Substitutions in a nanobody modelled against an Asticcacaulis MIT domain-containing protein

The target is an MIT domain-containing protein from Asticcacaulis, and the sequence used here may represent a single domain of it. The binder is a nanobody (VHH) of 125 residues. Both chains are numbered sequentially as shown, so the binder's positions do not follow an antibody numbering scheme.

Target sequence: MVDQAVNAYNEGIDAEENGRYADACSRYRYAADRFESAIYSLVGQPMQTEEQREGVKAYAEHLQENVDSAKANAREVCGKS

Starting nanobody sequence: QVQLVESGGGSVQAGGSLRLSCAASGKISRFPVVGWFRQAPGKEREGVAALVRFDGSTYYADSVKGRFTVSLDNAKNTVYLQMNSLKPEDTALYYCAASRGFVRSGLSTSDYDYWGQGTQVTVSA

Computed backbone of the complex, before any changes:
């Protein structure tokens, strides 16, 4: 999920830099969706220790920042397509 | 579009500490990778530290491992470089950098799209 999101995000950057705004829009939205899915998969797992819970929380916060970034980039370019 | 401004540089005795700050005009959280570079006179600009935001991983040049720490404060929209146990060879102009895309380690200059103007760090013997 995260690998797909990272690849899509970078493809969005490439598309945007080449003026392919519809492609960029699609790639950023896909990246956001894949980061969100990674969050849902992560927080749906049973947690046995406090260390595990704290680690999951920190990683989910990083994934959420990535979701927000992808969505912001989407908002920038989707209006141009 | 994004402006990066470094601060916190100065002169310090060997063994001392400094904390560099990098403020962004846009939301720093939009950049998957942020990092610090330095350039001493007559030398090439070299990667010092990088933070990869998708998982919080950090990368350091071997010469600074254990002494320098990169961190981010999203609420203040600021990237920090804490420099401890400073040595004269750490003397350089220090640059903050940010990338729009995800990169492998963030220690190469070609990884970055936005650069600050630099802040001078001078370490006396």
């Amino acid at each position: 999920m995260v690998d797909q999101a990272v690849n899509a995000y970078n493809e969005g950057i490439d598309a945007e830099e080449n003026g392919r705004y519809a492609d960029a829009c699609s790639r950023y939205r896909y990246a956001a969706d894949r980061f969100e899915s990674a969050i849902y998969s992560l927080v749906g797992q049973p947690m046995q220790t406090e260390e595990q819970r704290e680690g999951v929380k920190a990683y989910a916060e990083h994934l959420q920042e990535n979701v927000d970034s992808a969505k912001a980039n989407a908002r920038e370019v989707c209006g141009k397509s | 579009q994004v402006q990066l401004v470094e601060s916190g540089g100065g002169s310090v005795q060997a063994g001392g500490s400094l904390r560099l700050s990098c403020a962004a005009s846009g939301k720093i959280s939009r950049f998957p990778v942020v990092g610090w570079f330095r350039q001493a006179p007559g030398k090439e600009r070299e990667g010092v530290a990088a933070l990869v935001r998708f998982d919080g991983s950090t990368y350091y040049a071997d010469s600074v491992k254990g002494r320098f720490t990169v961190s981010l404060d999203n609420a203040k929209n600021t990237v920090y470089l804490q420099m401890n146990s400073l040595k004269p060879e750490d003397t350089a102009l220090y640059y903050c950098a940010a990338s729009r895309g995800f990169v492998r380690s963030g220690l190469s200059t070609s990884d970055y799209d936005y650069w600050g103007q630099g802040t001078q760090v001078t370490v006396s013997a």

The site considered lies on the target's helices. It comprises target residues V2, V6, Y9, N10, I13, D14, E16 and E17 near the start of the chain, Y28 and F35 further along, and Y59, H62, E65, N66, S69 and N73 toward the end. All structures and all effects on binding described here come from a predictive model, and none is measured.

Each step makes one substitution in the incumbent, meaning the best design so far, and is compared with it. The first incumbent is the starting nanobody, which the model cannot place on the target with confidence.

Step 1. Within the binder, the T109P substitution in CDR3 does not appreciably alter the predicted affinity for the target. Proline removes a hydroxyl group and restricts the backbone, which can change the shape of a loop. The complex is uncertain with either residue, however, so no contacts can be assigned to this position. The starting design remains the incumbent.

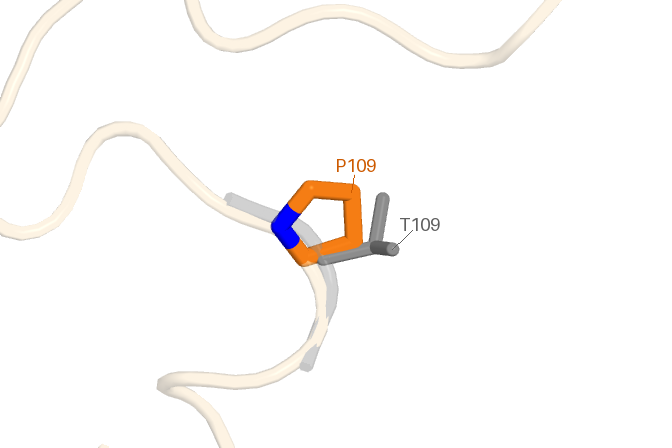
The T109P substitution, with no target residue near enough to be drawn; in all close-ups the old side chain is gray, the new one orange and the target's residues blue. Only one of the repeated predictions is pictured each time, with dashes for its possible hydrogen bonds; the discussion ignores those that don't recur across predictions.

Step 2. For the G56F variant, altered in CDR2, the predicted binding affinity holds steady. A flexible residue without a side chain gives way to a large aromatic one, yet the nanobody still has no reliable placement on the target. Added hydrophobic surface at this position appears insufficient to establish an interface, and G56 is retained.

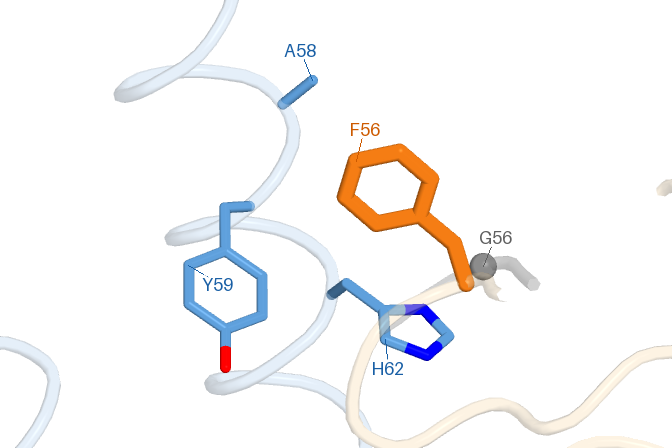
The G56F substitution, with target residues A58, Y59 and H62.

Step 3. The interaction made by the F102I variant, altered in CDR3, is predicted to keep about the strength of the incumbent's. The side chain stays hydrophobic but changes from a flat ring to a branched aliphatic group. Because neither design has a dependable binding mode, the tie says little about which shape the target prefers. The substitution is not carried forward.

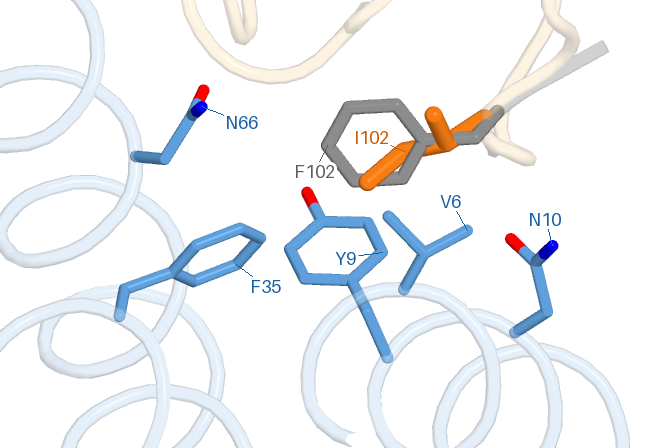
The F102I substitution, with target residues V6, Y9, N10, F35 and N66.

Step 4. The affinity predicted for R53M, in CDR2, marks a decline from the incumbent. Methionine preserves a long, flexible side chain while removing the positive charge. The loss of charge may matter on a target rich in acidic residues, but both complexes are too uncertain for contacts to explain the result. The binder keeps R53.

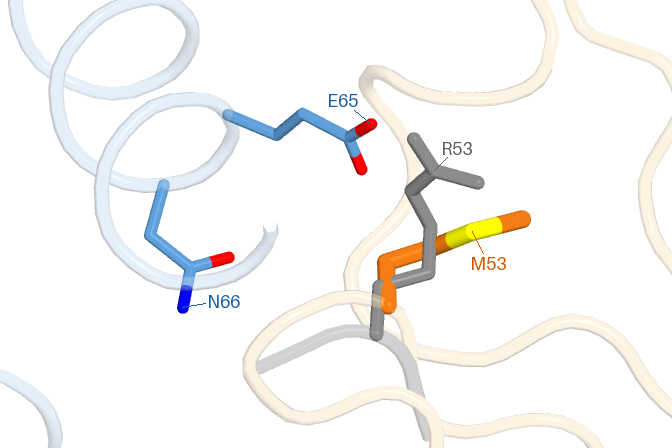
The R53M substitution, with target residues E65 and N66.

Step 5. Computed scoring of G101R, in CDR3, suggests far better binding to the target. With glycine here the binding mode is unresolved, whereas with arginine the model places the nanobody confidently. The new R101 lies against target N10 and I13 and forms salt bridges with target D14 and E17.

Arginine suits this stretch of helix because its aliphatic stem can rest on a nonpolar side chain while its guanidinium group reaches carboxylates about a turn apart. This combination plausibly anchors CDR3, and with it the rest of the nanobody. The G101R variant becomes the incumbent.

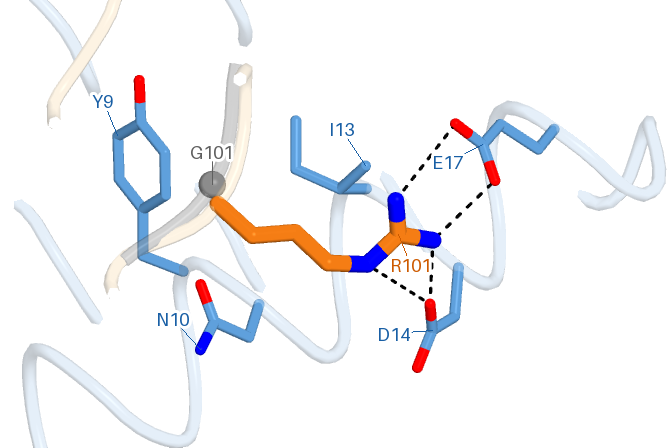
The G101R substitution, with target residues Y9, N10, I13, D14 and E17.

Step 6. Per the model, F102Y in CDR3 impairs recognition of the target. In the incumbent, binder F102 nestles against target V6, Y9, F35 and N66 and makes a backbone hydrogen bond with N10. Tyrosine keeps that bond and the contacts with V6, Y9 and F35, but its packing against N66 is replaced by a hydrogen bond. Binder F54 also gains contact with target F35.

The additional hydrogen bond brings no net benefit. A possible reason is that this largely hydrophobic patch fits an unsubstituted ring and accommodates a polar hydroxyl only at a cost. F102 is retained.

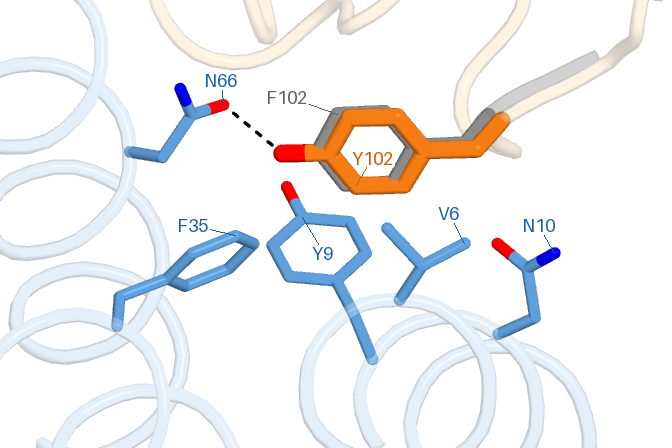
The F102Y substitution, with target residues V6, Y9, N10, F35 and N66.

Step 7. Within the binder, the R100F substitution in CDR3 greatly decreases the predicted affinity for the target. R100 rests against target I13 and forms a salt bridge with target E16. Phenylalanine maintains the contact with I13 but cannot pair with the carboxylate. Hydrophobic contact alone therefore seems a poor replacement for the charge pair, and the incumbent is unchanged.

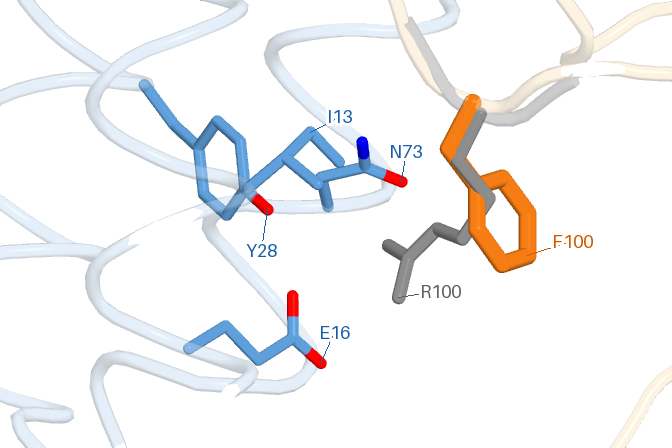
The R100F substitution, with target residues I13, E16, Y28 and N73.

Step 8. For the R100Q variant, the predicted binding affinity declines. Like phenylalanine, glutamine keeps the contact with target I13 and loses the salt bridge with E16, which points to that bridge as the common cause. The penalty is smaller than for R100F, perhaps because a flexible polar side chain is easier to accommodate beside a carboxylate than a rigid nonpolar ring. The listed interactions of the two variants do not themselves account for the difference. R100 is retained.

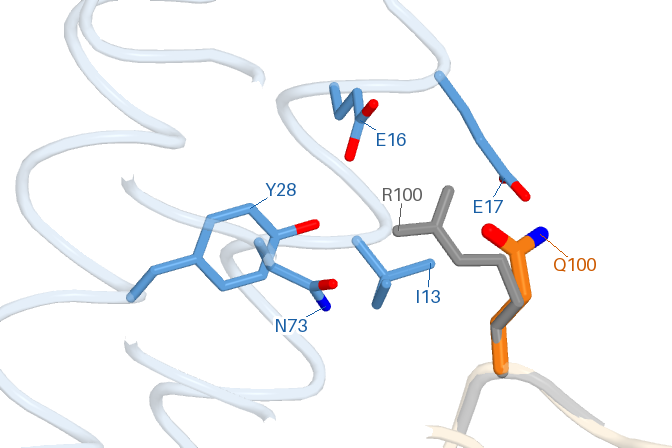
The R100Q substitution, with target residues I13, E16, E17, Y28 and N73.

Step 9. The interaction made by the R101L variant is predicted to lose a great deal of strength against the incumbent. R101 contacts target N10 and I13 and pairs with D14 and E17, whereas with leucine the model no longer settles on a binding mode. Leucine could in principle supply nonpolar contact with I13, but it offers nothing to the acidic residues. Taken with the original glycine, this suggests that the position needs the charge and reach of arginine, and that merely having a side chain is not enough. R101 stays.

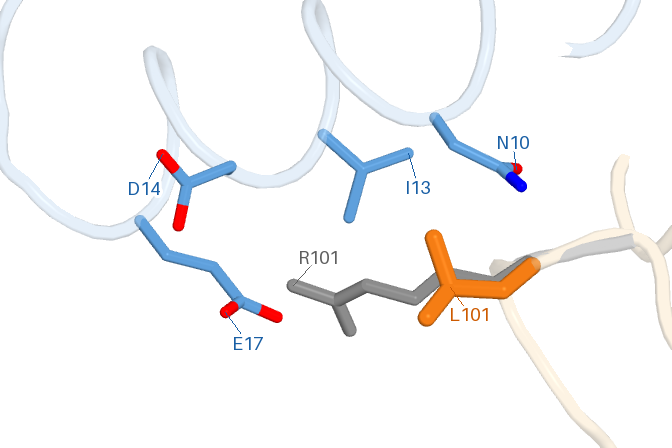
The R101L substitution, with target residues N10, I13, D14 and E17.

Step 10. The affinity predicted for D55S, in CDR2, shows no real departure from the incumbent. Binder D55 sits against target Y59, while the shorter, neutral serine only grazes Y59 and H62. Since both the charge and some contact are lost without consequence, the aspartate side chain appears to contribute little in this design. With no gain, the substitution is not adopted.

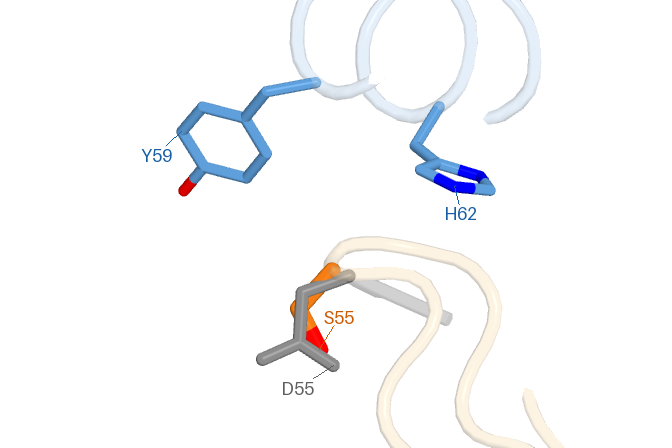
The D55S substitution, with target residues Y59 and H62.

Step 11. Computed scoring of F102L suggests poorer binding to the target. Leucine preserves the contacts with target V6 and Y9 and the backbone hydrogen bond with N10, but it no longer reaches F35 or N66. Elsewhere, binder F54 comes against target N66, and binder R30 loses its contact with target A72.

The smaller side chain probably covers the patch incompletely and gives up the aromatic pairing with F35. The tie seen for isoleucine in step 3 does not contradict this, since that comparison had no defined interface to disturb. The incumbent keeps F102.

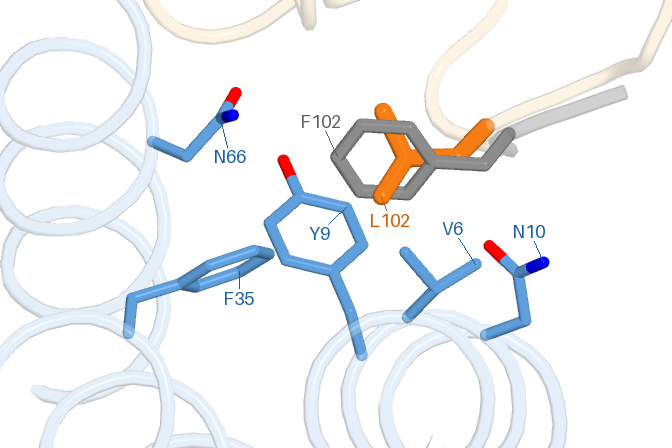
The F102L substitution, with target residues V6, Y9, N10, F35 and N66.

Step 12. Per the model, F54W in CDR2 leaves recognition of the target about as it was. Both aromatic residues lie against target V2, and the tryptophan variant adds a backbone hydrogen bond with target N66. The position evidently has room for a larger ring system, but neither the extra surface nor the new bond yields a predicted advantage. F54 is retained.

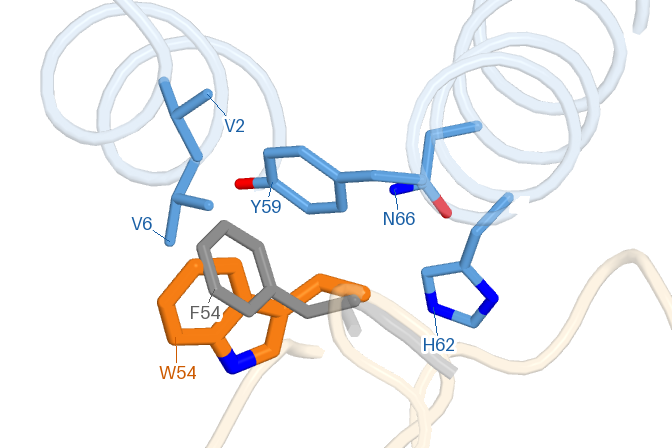
The F54W substitution, with target residues V2, V6, Y59, H62 and N66.

Step 13. Within the binder, the F102R substitution sharply decreases the predicted affinity for the target. The phenylalanine's contacts with target V6, Y9, F35 and N66 and its backbone hydrogen bond with N10 give way to a complex that the model cannot define reliably. These target residues offer no acidic partner, so a charge here would probably be desolvated without compensation. The preference for arginine at binder positions 100 and 101 thus does not extend to the very next residue. The incumbent is unchanged.

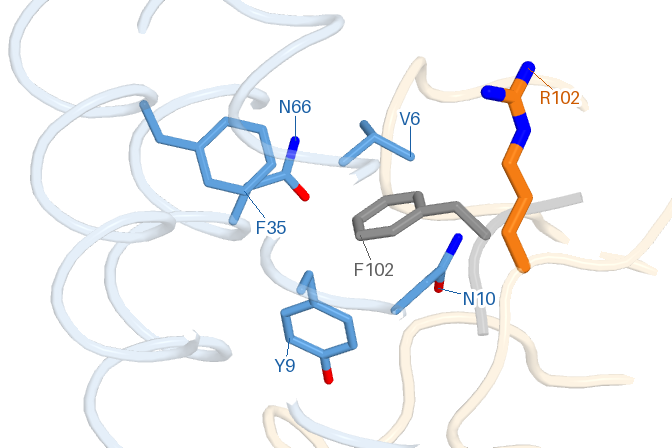
The F102R substitution, with target residues V6, Y9, N10, F35 and N66.

Step 14. For the P32R variant, altered in CDR1, the predicted binding affinity improves greatly. Proline contacts only target Y9. Arginine keeps that contact and adds a salt bridge with target E65 and a hydrogen bond with N66. Binder D55 also gains a backbone hydrogen bond with target H62, while binder R30 loses its contact with target A72 and its hydrogen bond with N73.

The long side chain appears to link two parts of the site, lying against Y9 while reaching polar partners on another helix. These gains evidently outweigh the losses at R30. The variant, now carrying both P32R and G101R, becomes the incumbent.

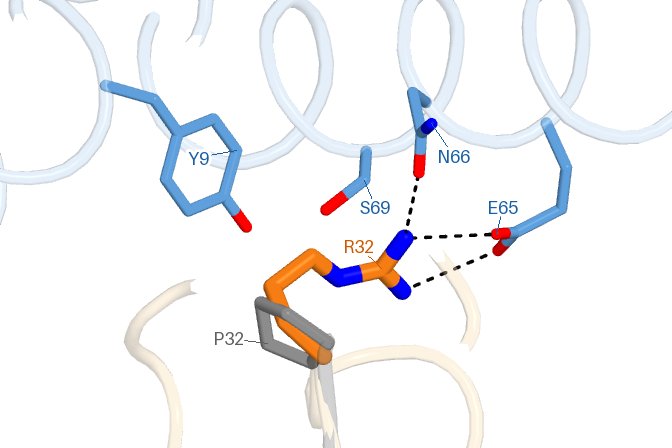
The P32R substitution, with target residues Y9, E65, N66 and S69.

Step 15. The interaction made by the R32F variant is predicted to be far weaker than the incumbent's. Phenylalanine still contacts target Y9 but loses the salt bridge with E65 and the hydrogen bond with N66. The disruption spreads to other binder residues: R53 loses its own salt bridge with E65, D55 its backbone hydrogen bond with H62, and R100 a hydrogen bond that it makes with N73 in the incumbent. In exchange, binder R30 bonds to target N73 again and binder F54 meets target F35.

Proline and phenylalanine both touch Y9, and both fall well short of arginine. The benefit of R32 therefore probably comes from its charged end rather than from bulk or the removal of proline. R32 is retained.

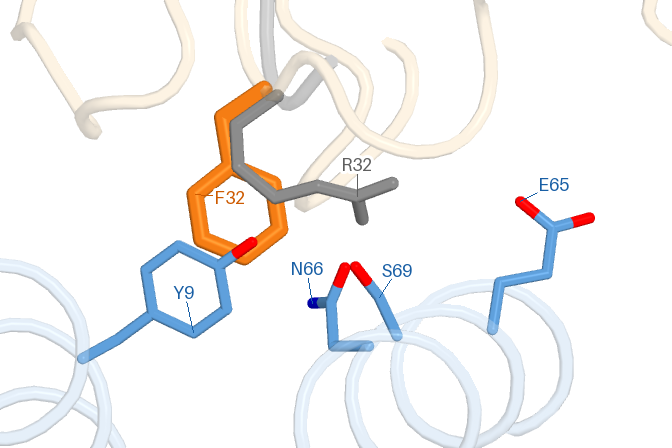
The R32F substitution, with target residues Y9, E65, N66 and S69.

Step 16. The affinity predicted for G56T, in CDR2, is about level with the incumbent's. Glycine makes only marginal contact with target H62, whereas threonine sits firmly against it. Binder R53 gains backbone hydrogen bonds with target H62 and N66, while binder F54 loses its contact with V2 and a backbone hydrogen bond with N66. The loop seems to trade one set of interactions for another of similar value, and G56 stays.

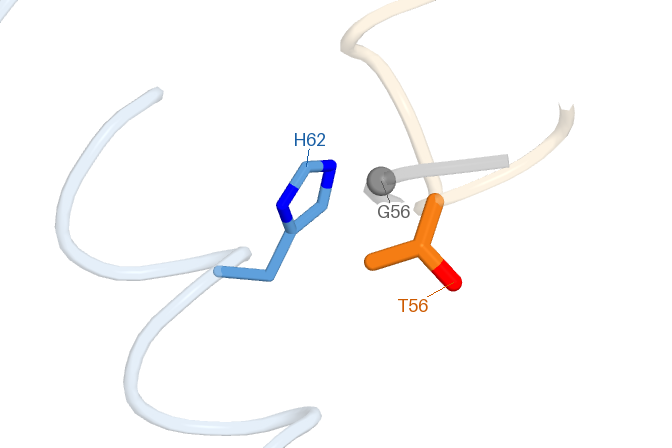
The G56T substitution, with target residue H62.

Step 17. Computed scoring of R100Q, this time in the incumbent that carries R32, suggests poorer binding to the target. R100 now contacts target I13, pairs with E16 and hydrogen bonds to N73. Glutamine makes neither polar interaction and only brushes Y9 and I13. The agreement with step 8 suggests that the added CDR1 interactions do not make R100 dispensable, and the arginine is kept.

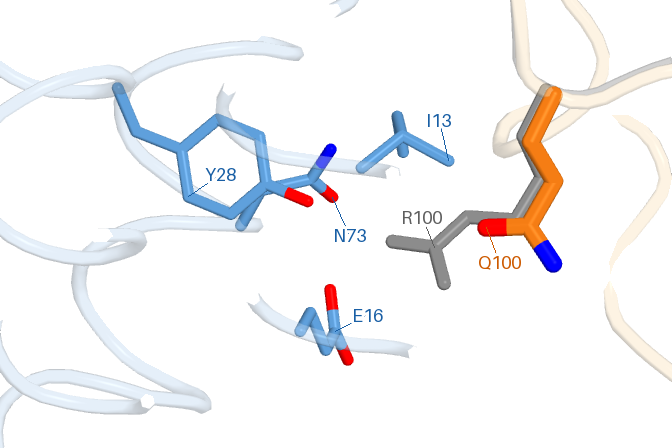
The R100Q substitution, with target residues I13, E16, Y28 and N73.

Step 18. Per the model, R100G impairs recognition of the target. Glycine has only slight contact with target Y9 and I13, and the salt bridge with E16 and the hydrogen bond with N73 disappear. Binder R30 comes against target A72 and N73 and takes over the hydrogen bonding to N73, but binder R32 loses its salt bridge with E65.

Every replacement tried at position 100 forfeits the pairing with E16, and every one is predicted to bind less well. The effect on R32 further suggests that R100 helps to hold the nanobody in an orientation that suits CDR1. The incumbent is unchanged.

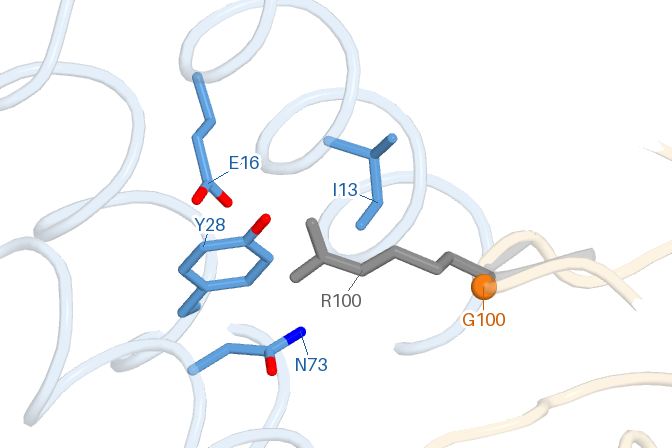
The R100G substitution, with target residues I13, E16, Y28 and N73.

Step 19. Within the binder, the R53E substitution in CDR2 decreases the predicted affinity for the target. R53 forms a salt bridge with target E65, whereas glutamate hydrogen bonds to H62 instead. Binder D55 loses its backbone hydrogen bond with H62, and binder F102 gains packing against target N10. Reversing the charge removes an attraction to E65 and may introduce repulsion. Together with R53M, the result is consistent with a preference for positive charge here, and R53 is retained.

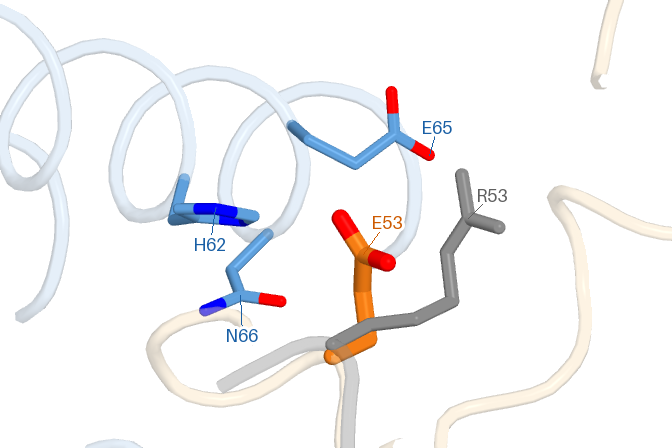
The R53E substitution, with target residues H62, E65 and N66.

The best design overall is the incumbent established in step 14, which differs from the start by P32R and G101R. It is predicted to bind far better than the starting nanobody, and its interface is modelled with confidence.

Final nanobody sequence: QVQLVESGGGSVQAGGSLRLSCAASGKISRFRVVGWFRQAPGKEREGVAALVRFDGSTYYADSVKGRFTVSLDNAKNTVYLQMNSLKPEDTALYYCAASRRFVRSGLSTSDYDYWGQGTQVTVSA

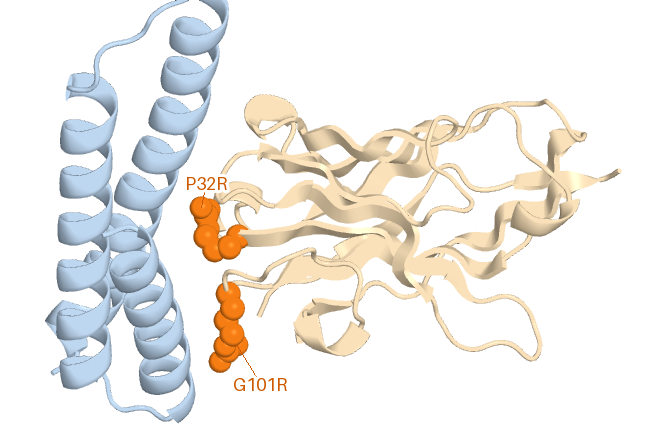
The whole final complex, with the target in pale blue, the binder in pale orange and the side chains altered by P32R and G101R as orange spheres.

For this target, the predictions favor long, positively charged side chains directed at two acidic regions, with an aromatic ring on the hydrophobic patch between them. In the first region, binder R101 pairs with target D14 and E17 and binder R100 with E16, and both rest on I13. In the second, binder R32 and R53 pair with target E65, with R32 also contacting Y9 and hydrogen bonding to N66. Binder position 102 does best with phenylalanine, which covers target V6, Y9, F35 and N66.

The adjoining CDR2 positions appear more tolerant. Binder F54 contacts target V2 and V6 and binder D55 contacts Y59 and H62, but the substitutions tried at positions 54 to 56 leave predicted binding about the same. Binder D113 remains close to the like-charged target E17, a possible liability that no step tests.

The predictions disfavor uncharged replacements for any of these arginines, particularly hydrophobic ones at positions 32, 100 and 101, as well as an acidic residue at position 53. At position 102 in the bound design, they disfavor a smaller side chain, an added hydroxyl and, most of all, a positive charge. Charge is favored where the target presents a carboxylate to receive it, and an extra hydrogen bond or contact does not by itself signal a better design.